# Reading a minibinder interface on a Clostridiales molybdopterin oxidoreductase

A tyrosine on a loop near the end of the chain marks this site on molybdopterin oxidoreductase from a Clostridiales bacterium. All structures and outcomes here are in silico predictions, with binding judged by how a model scored the interface rather than measured.

Target sequence: MKLICIKCPRGCEITVEGESITGNACPRGLEYAKEEMICPMRTVTYLAKSSYGIVPVKTDRDVPKADISKVVDEISKLQLGKVQIGDVVIKNILGLDANVVVTGEPYQE

Starting 90-residue minibinder: SSFAEYMSPEDFIEAGVPPEELLELVRSGEGAVEYLEELIELLKERGAEKAAKAAEKVKELVEKGEVKSKAAKHAVYRLALEVQKWRESR

Here is the predicted structure of the unmutated complex.
């Protein structure tokens, strides 16, 4: 796994292999990588169903990687009507302090 | 936001990428073929043959330089959709 450290202007590329962390130039980069290993957080993206085609959506905050499947399952149940980019289609999904928002126009399959 | 730009092929399968972000990767050209090759290999390993074929089509368009066409956008959306169908069928 490769990360770009966001804790300082250097932007060090950090390599994580199992529990091995290399490439950090400062303690902040190491701490950032450790937090990612303990509880990795991810933006979830998906194509939701709608009356106008499939609608790209994403979570507006990162969620625990362990919860991605549950988040996707909830999004997969949606049947949207007419939406606009920025619309919140699920508020506070699964209590994870993240909304699911529309990110693109409907695409006809 | 820089972290989201380094979505691995495995992350793509698990979390997905909005087709527009995948399209931006494809249109940048920087490492797009390598990314798609890794994604195709992973999809085949997991038995996602339709998704793998969709990814091969996207790679074909990248190799031809046809990344700004309507066909490229459709191919990227098809890939994202086939990955989702595979995940939902498991």
């Amino acid at each position: 796994m490769k990360l770009i450290c966001i804790k300082c202007p250097r932007g060090c590329e950090i390599t994580v292999e199992g529990e091995s962390i290399t490439g950090n130039a400062c303690p902040r980069g190491l701490e950032y990588a450790k937090e990612e290993m303990i509880c990795p957080m991810r933006t979830v993206t998906y194509l939701a169903k709608s009356s106008y085609g499939i609608v790209p959506v994403k979570t507006d905050r990162d969620v625990p990687k362990a919860d991605i499947s549950k988040v996707v399952d909830e999004i997969s149940k949606l049947q949207l009507g007419k939406v606009q980019i920025g619309d919140v289609v699920i508020k506070n999904i699964l209590g994870l302090d993240a909304n699911v928002v529309v990110t693109g126009e409907p695409y006809q399959e | 936001s820089s972290f989201a730009e380094y979505m691995s092929p495995e992350d793509f399968i698990e979390a997905g990428v909005p087709p527009e972000e995948l399209l931006e990767l494809v249109r940048s050209g920087e490492g797009a073929v390598e990314y798609l090759e890794e994604l195709i290999e992973l999809l085949k390993e997991r038995g996602a043959e339709k998704a793998a074929k969709a990814a091969e089509k996207v790679k074909e368009l990248v190799e031809k330089g046809e990344v700004k066409s309507k066909a490229a956008k459709h191919a990227v959306y098809r890939l994202a959709l086939e990955v989702q169908k595979w995940r939902e069928s498991r």

Initially, the binder's fifth helix lay against target Y107, I54, L47 and Y46. The loop after its first helix met target T45, and binder D11 formed a salt bridge with target R42. Each trial changed the running best binder and was compared with it.

## The target's L47 patch and Y107 loop

Trial 1 made P19V in the second helix, where proline rested on target L47. Computed binding went up, and this became the running best. Valine reached target L47 and P56 in a shifted pose. Binder K73 gained target Y107 and binder Y77 gained target I54, while L81 and R87 lost some packing. The benefit may have come from this reseating more than from valine itself.

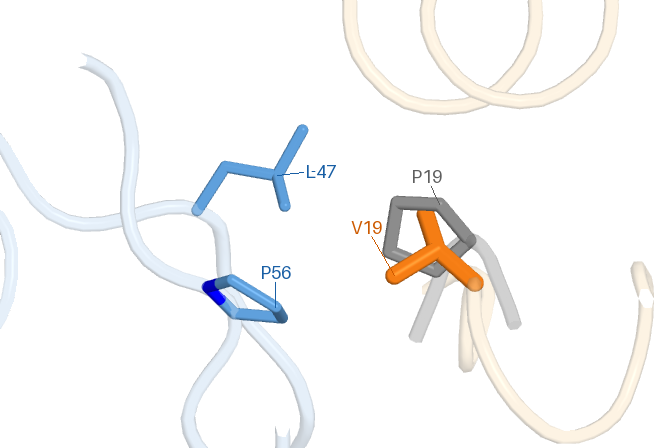
P19V beside target L47 and P56, with the old side chain gray, the new one orange and target residues blue. Dashes in these pictures mark polar contacts in a single prediction; the discussion ignores those that don't recur across predictions.

Trial 2 combined S1D, Y77F and R87S. S1 had no steady contact, Y77 lay against target L47, I54 and Y107, and R87 grazed target T45, I68 and V72. The set was inferior by the score and was dropped. Phenylalanine traded target I54 for P56, and serine made no lasting contact. Either difference could have mattered.

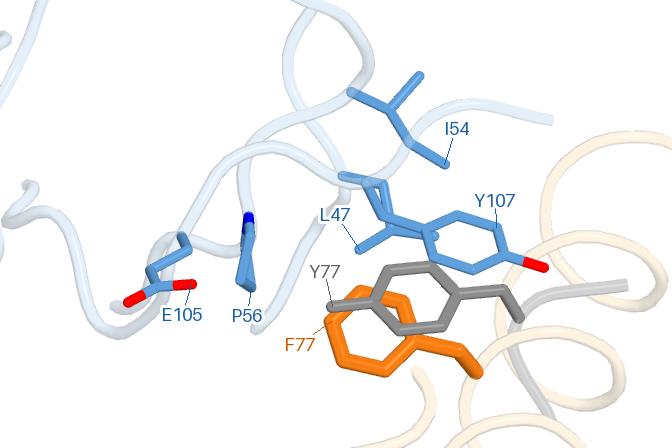
Y77F with target L47, I54, P56, E105 and Y107.

Trial 3 changed that same tyrosine alone, as Y77H. The model found the binder far less likely to bind. Histidine kept only target Y107, while binder V19 and K73 lost their hold on target P56 and Y107, respectively. A smaller, more polar ring probably could not cover the hydrophobic pair L47 and I54.

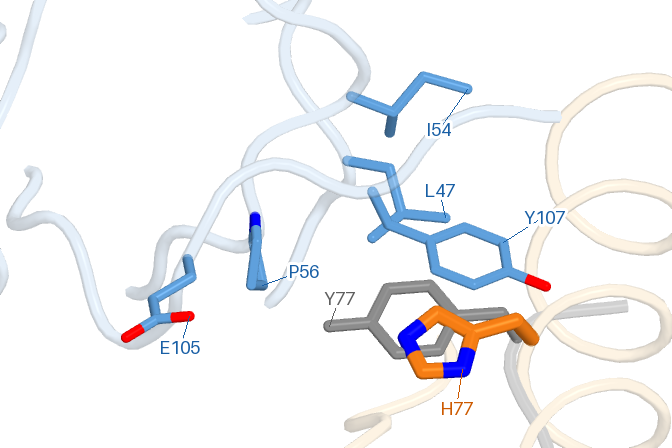
Y77H with target L47, I54, P56, E105 and Y107.

## The rim around target T45

Trial 4 brought Y6E, A15V and E24H. Only A15 engaged the target, through a backbone hydrogen bond to T45. Computed binding fell. Valine kept the bond and leaned on target R42, but binder Y77 left target L47. The branched side chain may have nudged the binder aside, though the other changes could also have been responsible.

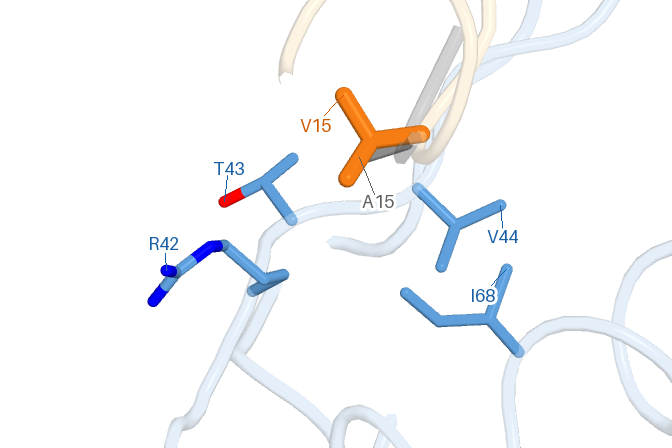
A15V with target R42, T43, V44 and I68.

Trial 5 introduced P18L, A80L and K85R. P18 sat on target T45, A80 brushed target L47, and K85 had no steady partner. Together they were predicted to be helpful and were carried forward. L18 reached target K58 as well as T45, and L80 took up packing on target L47 as binder V19 gave it up. R85 stayed free. Added hydrophobic coverage was a plausible cause, but no change was isolated.

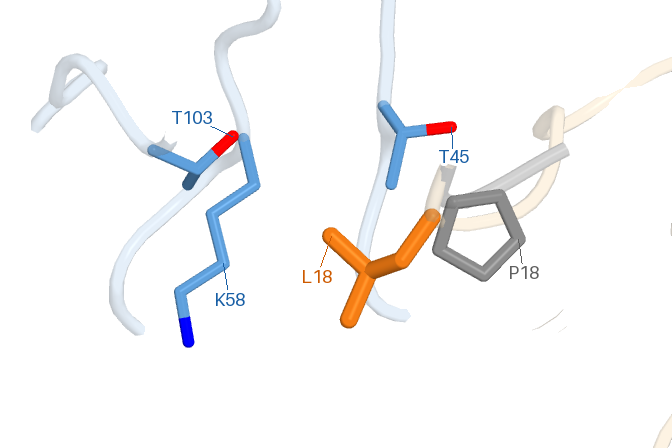
P18L with target T45, K58 and T103.

In trial 6, S2N and L42A replaced binder residues with no steady target contact. The result was superior by the score and became the running best. Neither new residue engaged the target. Binder E10 gained a salt bridge to target K65, and binder A15 lost its bond to target T45, so any effect was presumably indirect.

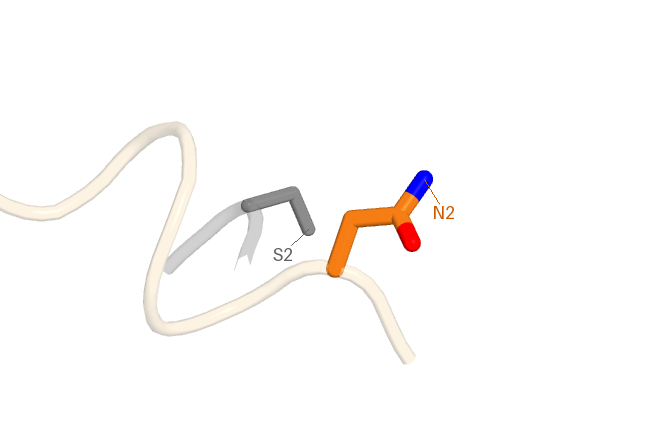
S2N, with no target residue near enough to draw.

Trial 7 made V17T in the loop, where valine had a backbone hydrogen bond with target T45. Computed binding dropped sharply. The bond survived, and binder H74 and R85 even gained polar contacts, so the interface did not explain the loss. A hydroxyl in place of a methyl may have unsettled the binder's own packing.

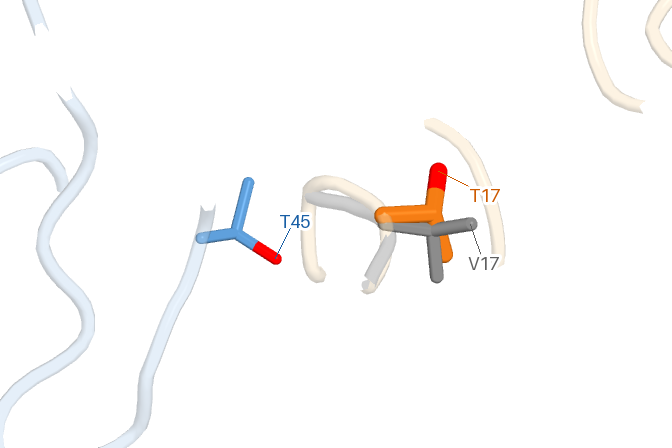
V17T beside target T45.

Trial 8 paired V19P with K73E, at residues resting on target P56 and Y107, respectively. The pair was predicted to be harmless, and the running best stood. Proline touched target L47 and P56, and glutamate still lay on Y107, suggesting that this contact needed no positive charge.

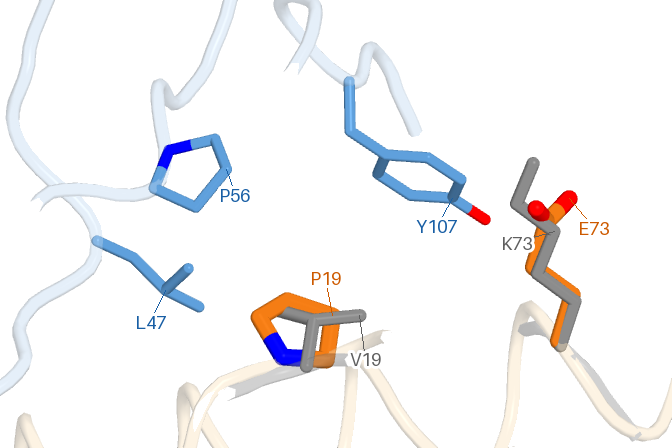
V19P and K73E with target L47, P56 and Y107, the old binder overlaid on the new pose.

Trial 9 applied V19P alone to the valine on target P56. Computed binding held level, and valine stayed. Proline again covered target L47 and P56. In this background, either compact nonpolar residue apparently served.

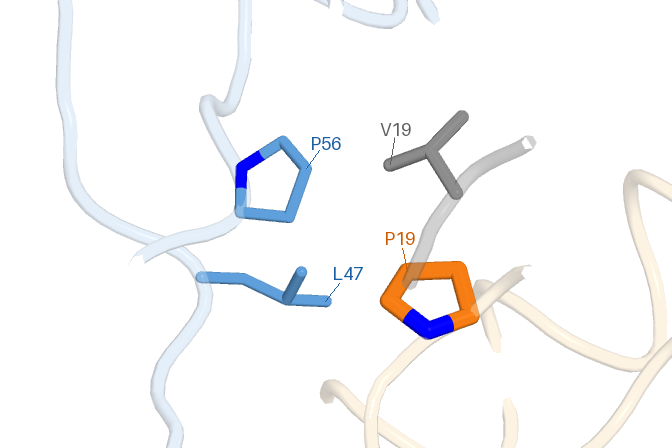
V19P with target L47 and P56.

## Target Y46 and the neighboring surface

Trial 10 combined E14T, Q84D and R87G. E14 skimmed target I68, and R87 hydrogen-bonded to the backbone of target T45. Q84 lay against target Y46 and L47, bonding to Y46 and the L47 backbone. The variant was far inferior by the score. The model could not place it reliably, so its contacts were unknown. Aspartate is shorter than glutamine and lacks its donor group, and glycine weakens helices, so both were plausible causes.

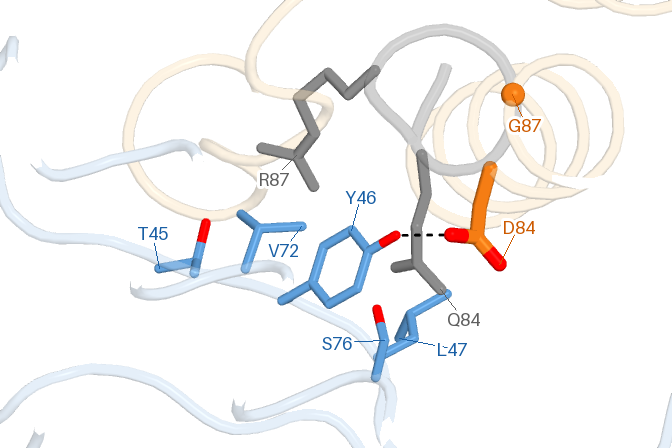
Q84D and R87G with target T45, Y46, L47, V72 and S76.

Trial 11 made E14N, L18N and Y77Q. E14 had grazed target I68, L18 had covered target T45, K58 and T103, and Y77 had spanned target L47, I54 and Y107. This set was predicted to be very harmful. The pose moved, and binder D11 left target R42 for K65. N14 was free, N18 had only a backbone bond with T45, and Q77 kept only Y107. The resemblance to Y77H pointed toward position 77, without proving it.

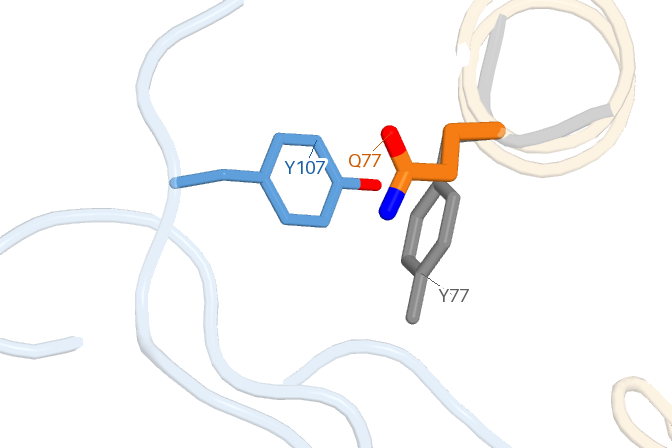
Y77Q beside target Y107, the old binder overlaid on the new pose.

Trial 12 tested Q84R alone, replacing the glutamine that bonded to and packed against target Y46 and L47. By the model, binding became much less likely. Arginine kept the L47 backbone bond and the Y46 packing, but lost the Y46 hydrogen bond and the L47 packing. Binder Y77 also left target L47. The longer, charged side chain probably fitted poorly where a neutral amide had sat.

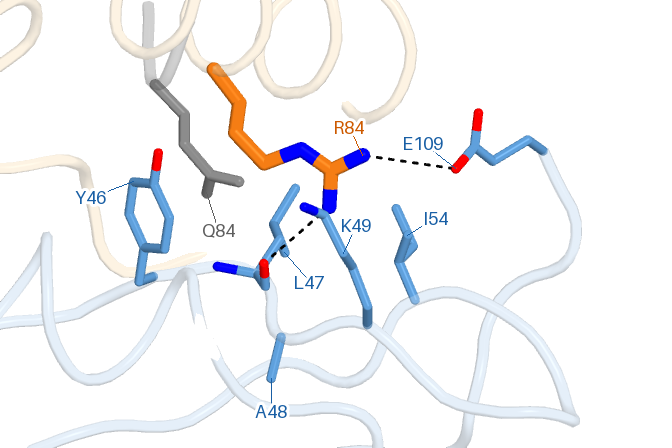
Q84R with target Y46, L47, A48, K49, I54 and E109.

Trial 13 joined L18K and K73L, at residues lying on target T45, K58 and T103 and on target Y107, respectively. Computed binding declined. Both replacements made only glancing contact, and binder V19 lost target P56. Lysine may have been repelled by target K58, although K73L could have contributed.

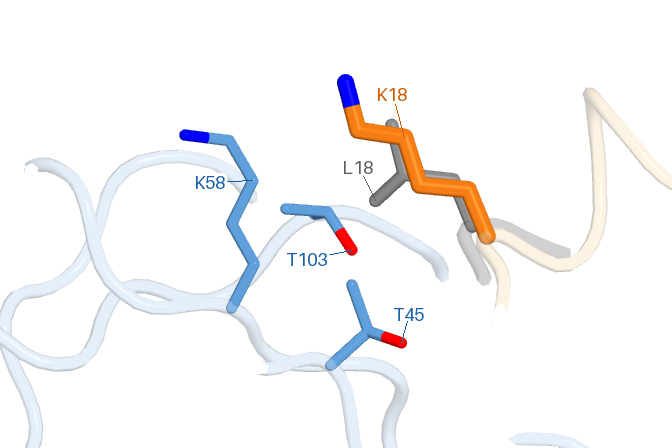
L18K with target T45, K58 and T103.

## The target's basic residues R42, K58 and K65

Trial 14 made D11E, A72L and K73E. D11 was packed and salt-bridged against target R42, A72 had no steady contact, and K73 lay on target Y107. The combination was predicted to be harmful. E11 kept the bridge without the packing, and binder E10 parted from target K65. E73 still met Y107 and had been tolerated in trial 8, which cast more suspicion on the other changes.

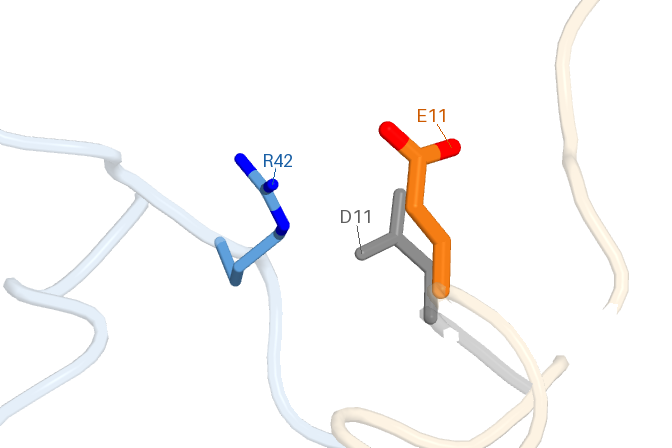
D11E beside target R42.

Trial 15 placed L18D at the leucine covering target T45, K58 and T103. It scored about the same and was not kept. Aspartate hardly reached T45, and binder V17 lost its bond there. Leucine's packing therefore seemed dispensable, or perhaps a negative charge near target K58 compensated.

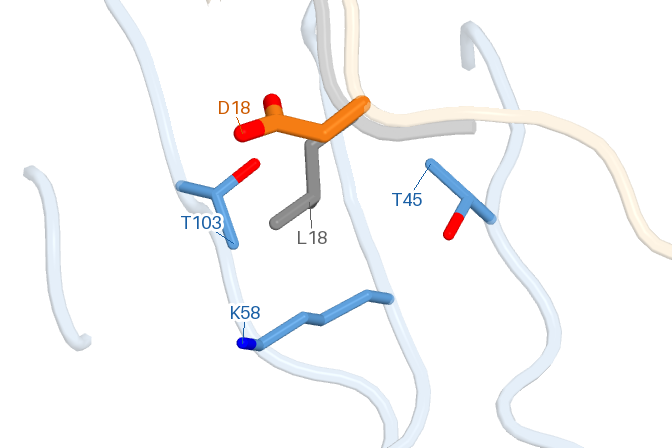
L18D with target T45, K58 and T103.

Trial 16 combined V19P, E41K and K73E. V19 touched target P56, K73 touched target Y107, and E41 had no steady partner. Computed binding was essentially unchanged, leaving the running best in place. P19 and E73 behaved as before, and K41 stayed free. The bridge from binder E10 to target K65 disappeared, so it was probably not essential.

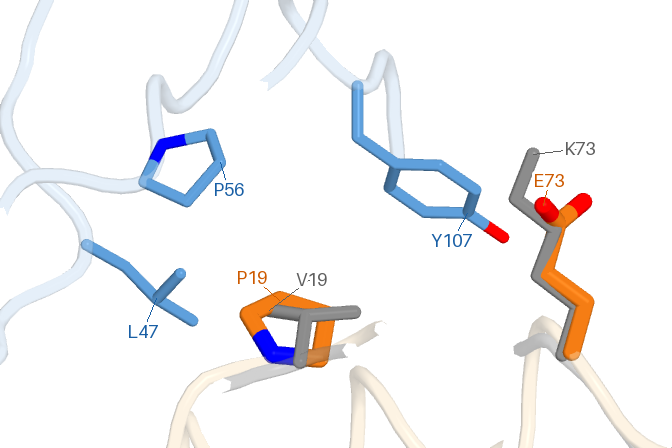
V19P and K73E with target L47, P56 and Y107.

Trial 17 introduced D11L, E14K and R78N. D11 paired with target R42, while E14 and R78 only brushed target I68 and E109, respectively. The variant was much less likely to bind, by the model. L11 lay on R42 without a salt bridge, K14 packed on I68, and N78 was free. Binder E10 also lost target K65. Removing acids and adding a lysine near this basic surface was a likely cause.

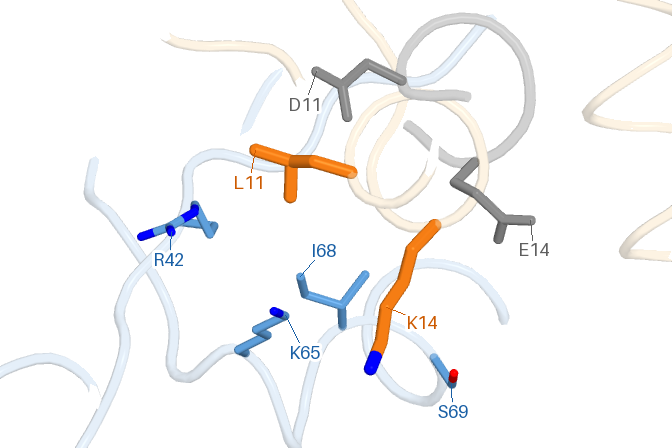
E14K and D11L with target R42, K65, I68 and S69.

Trial 18 paired D11E with E37K, changing the aspartate on target R42 and a residue with no steady contact. The pair was inferior by the score. As in trial 14, E11 kept the salt bridge but lost the packing, and binder E10 lost target K65. The repetition suggested that aspartate's shorter reach suited R42, although D11E was never tested alone.

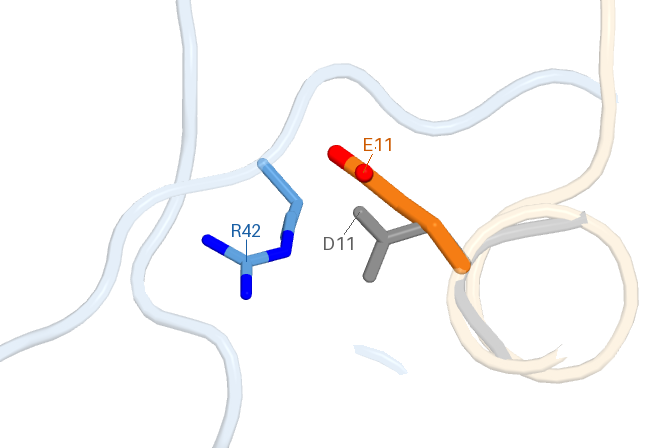
D11E next to target R42.

## What this target wants

The best design came from trial 6 and carried S2N, P18L, P19V, L42A, A80L and K85R. It was far superior to the start by the score, with a confidently predicted interface.

Final sequence: SNFAEYMSPEDFIEAGVLVEELLELVRSGEGAVEYLEELIEALKERGAEKAAKAAEKVKELVEKGEVKSKAAKHAVYRLLLEVQRWRESR

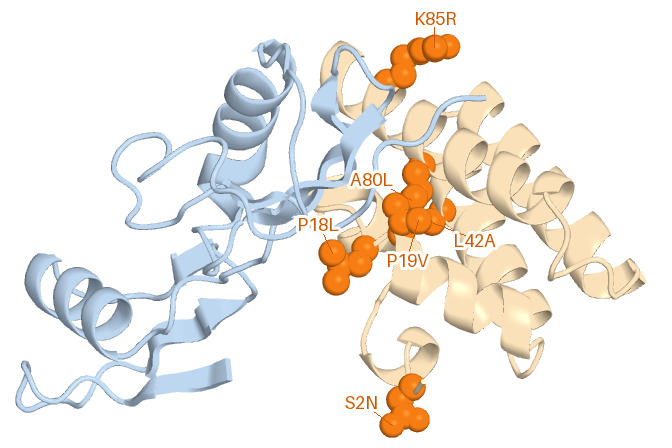
The final complex, with the target pale blue, the binder pale orange and side chains differing from the start as orange spheres.

The predictions favored a large aromatic residue at binder position 77, preferably tyrosine, spanning target L47, I54 and Y107. They also favored glutamine at 84, bonding to target Y46 and the L47 backbone. Binder L81 and E88 supported this patch but were never varied. At the rim, the preferences were valine at 17, with backbone bonding to target T45, and, less certainly, aspartate at 11 against target R42.

Other binder positions were looser. Position 19 accepted valine or proline, 18 leucine or aspartate, and 73 lysine or glutamate. The predictions argued most directly against histidine at 77, arginine at 84 and threonine at 17. Combined changes also cautioned against stripping acids from the first helix or placing lysine near the target's basic residues.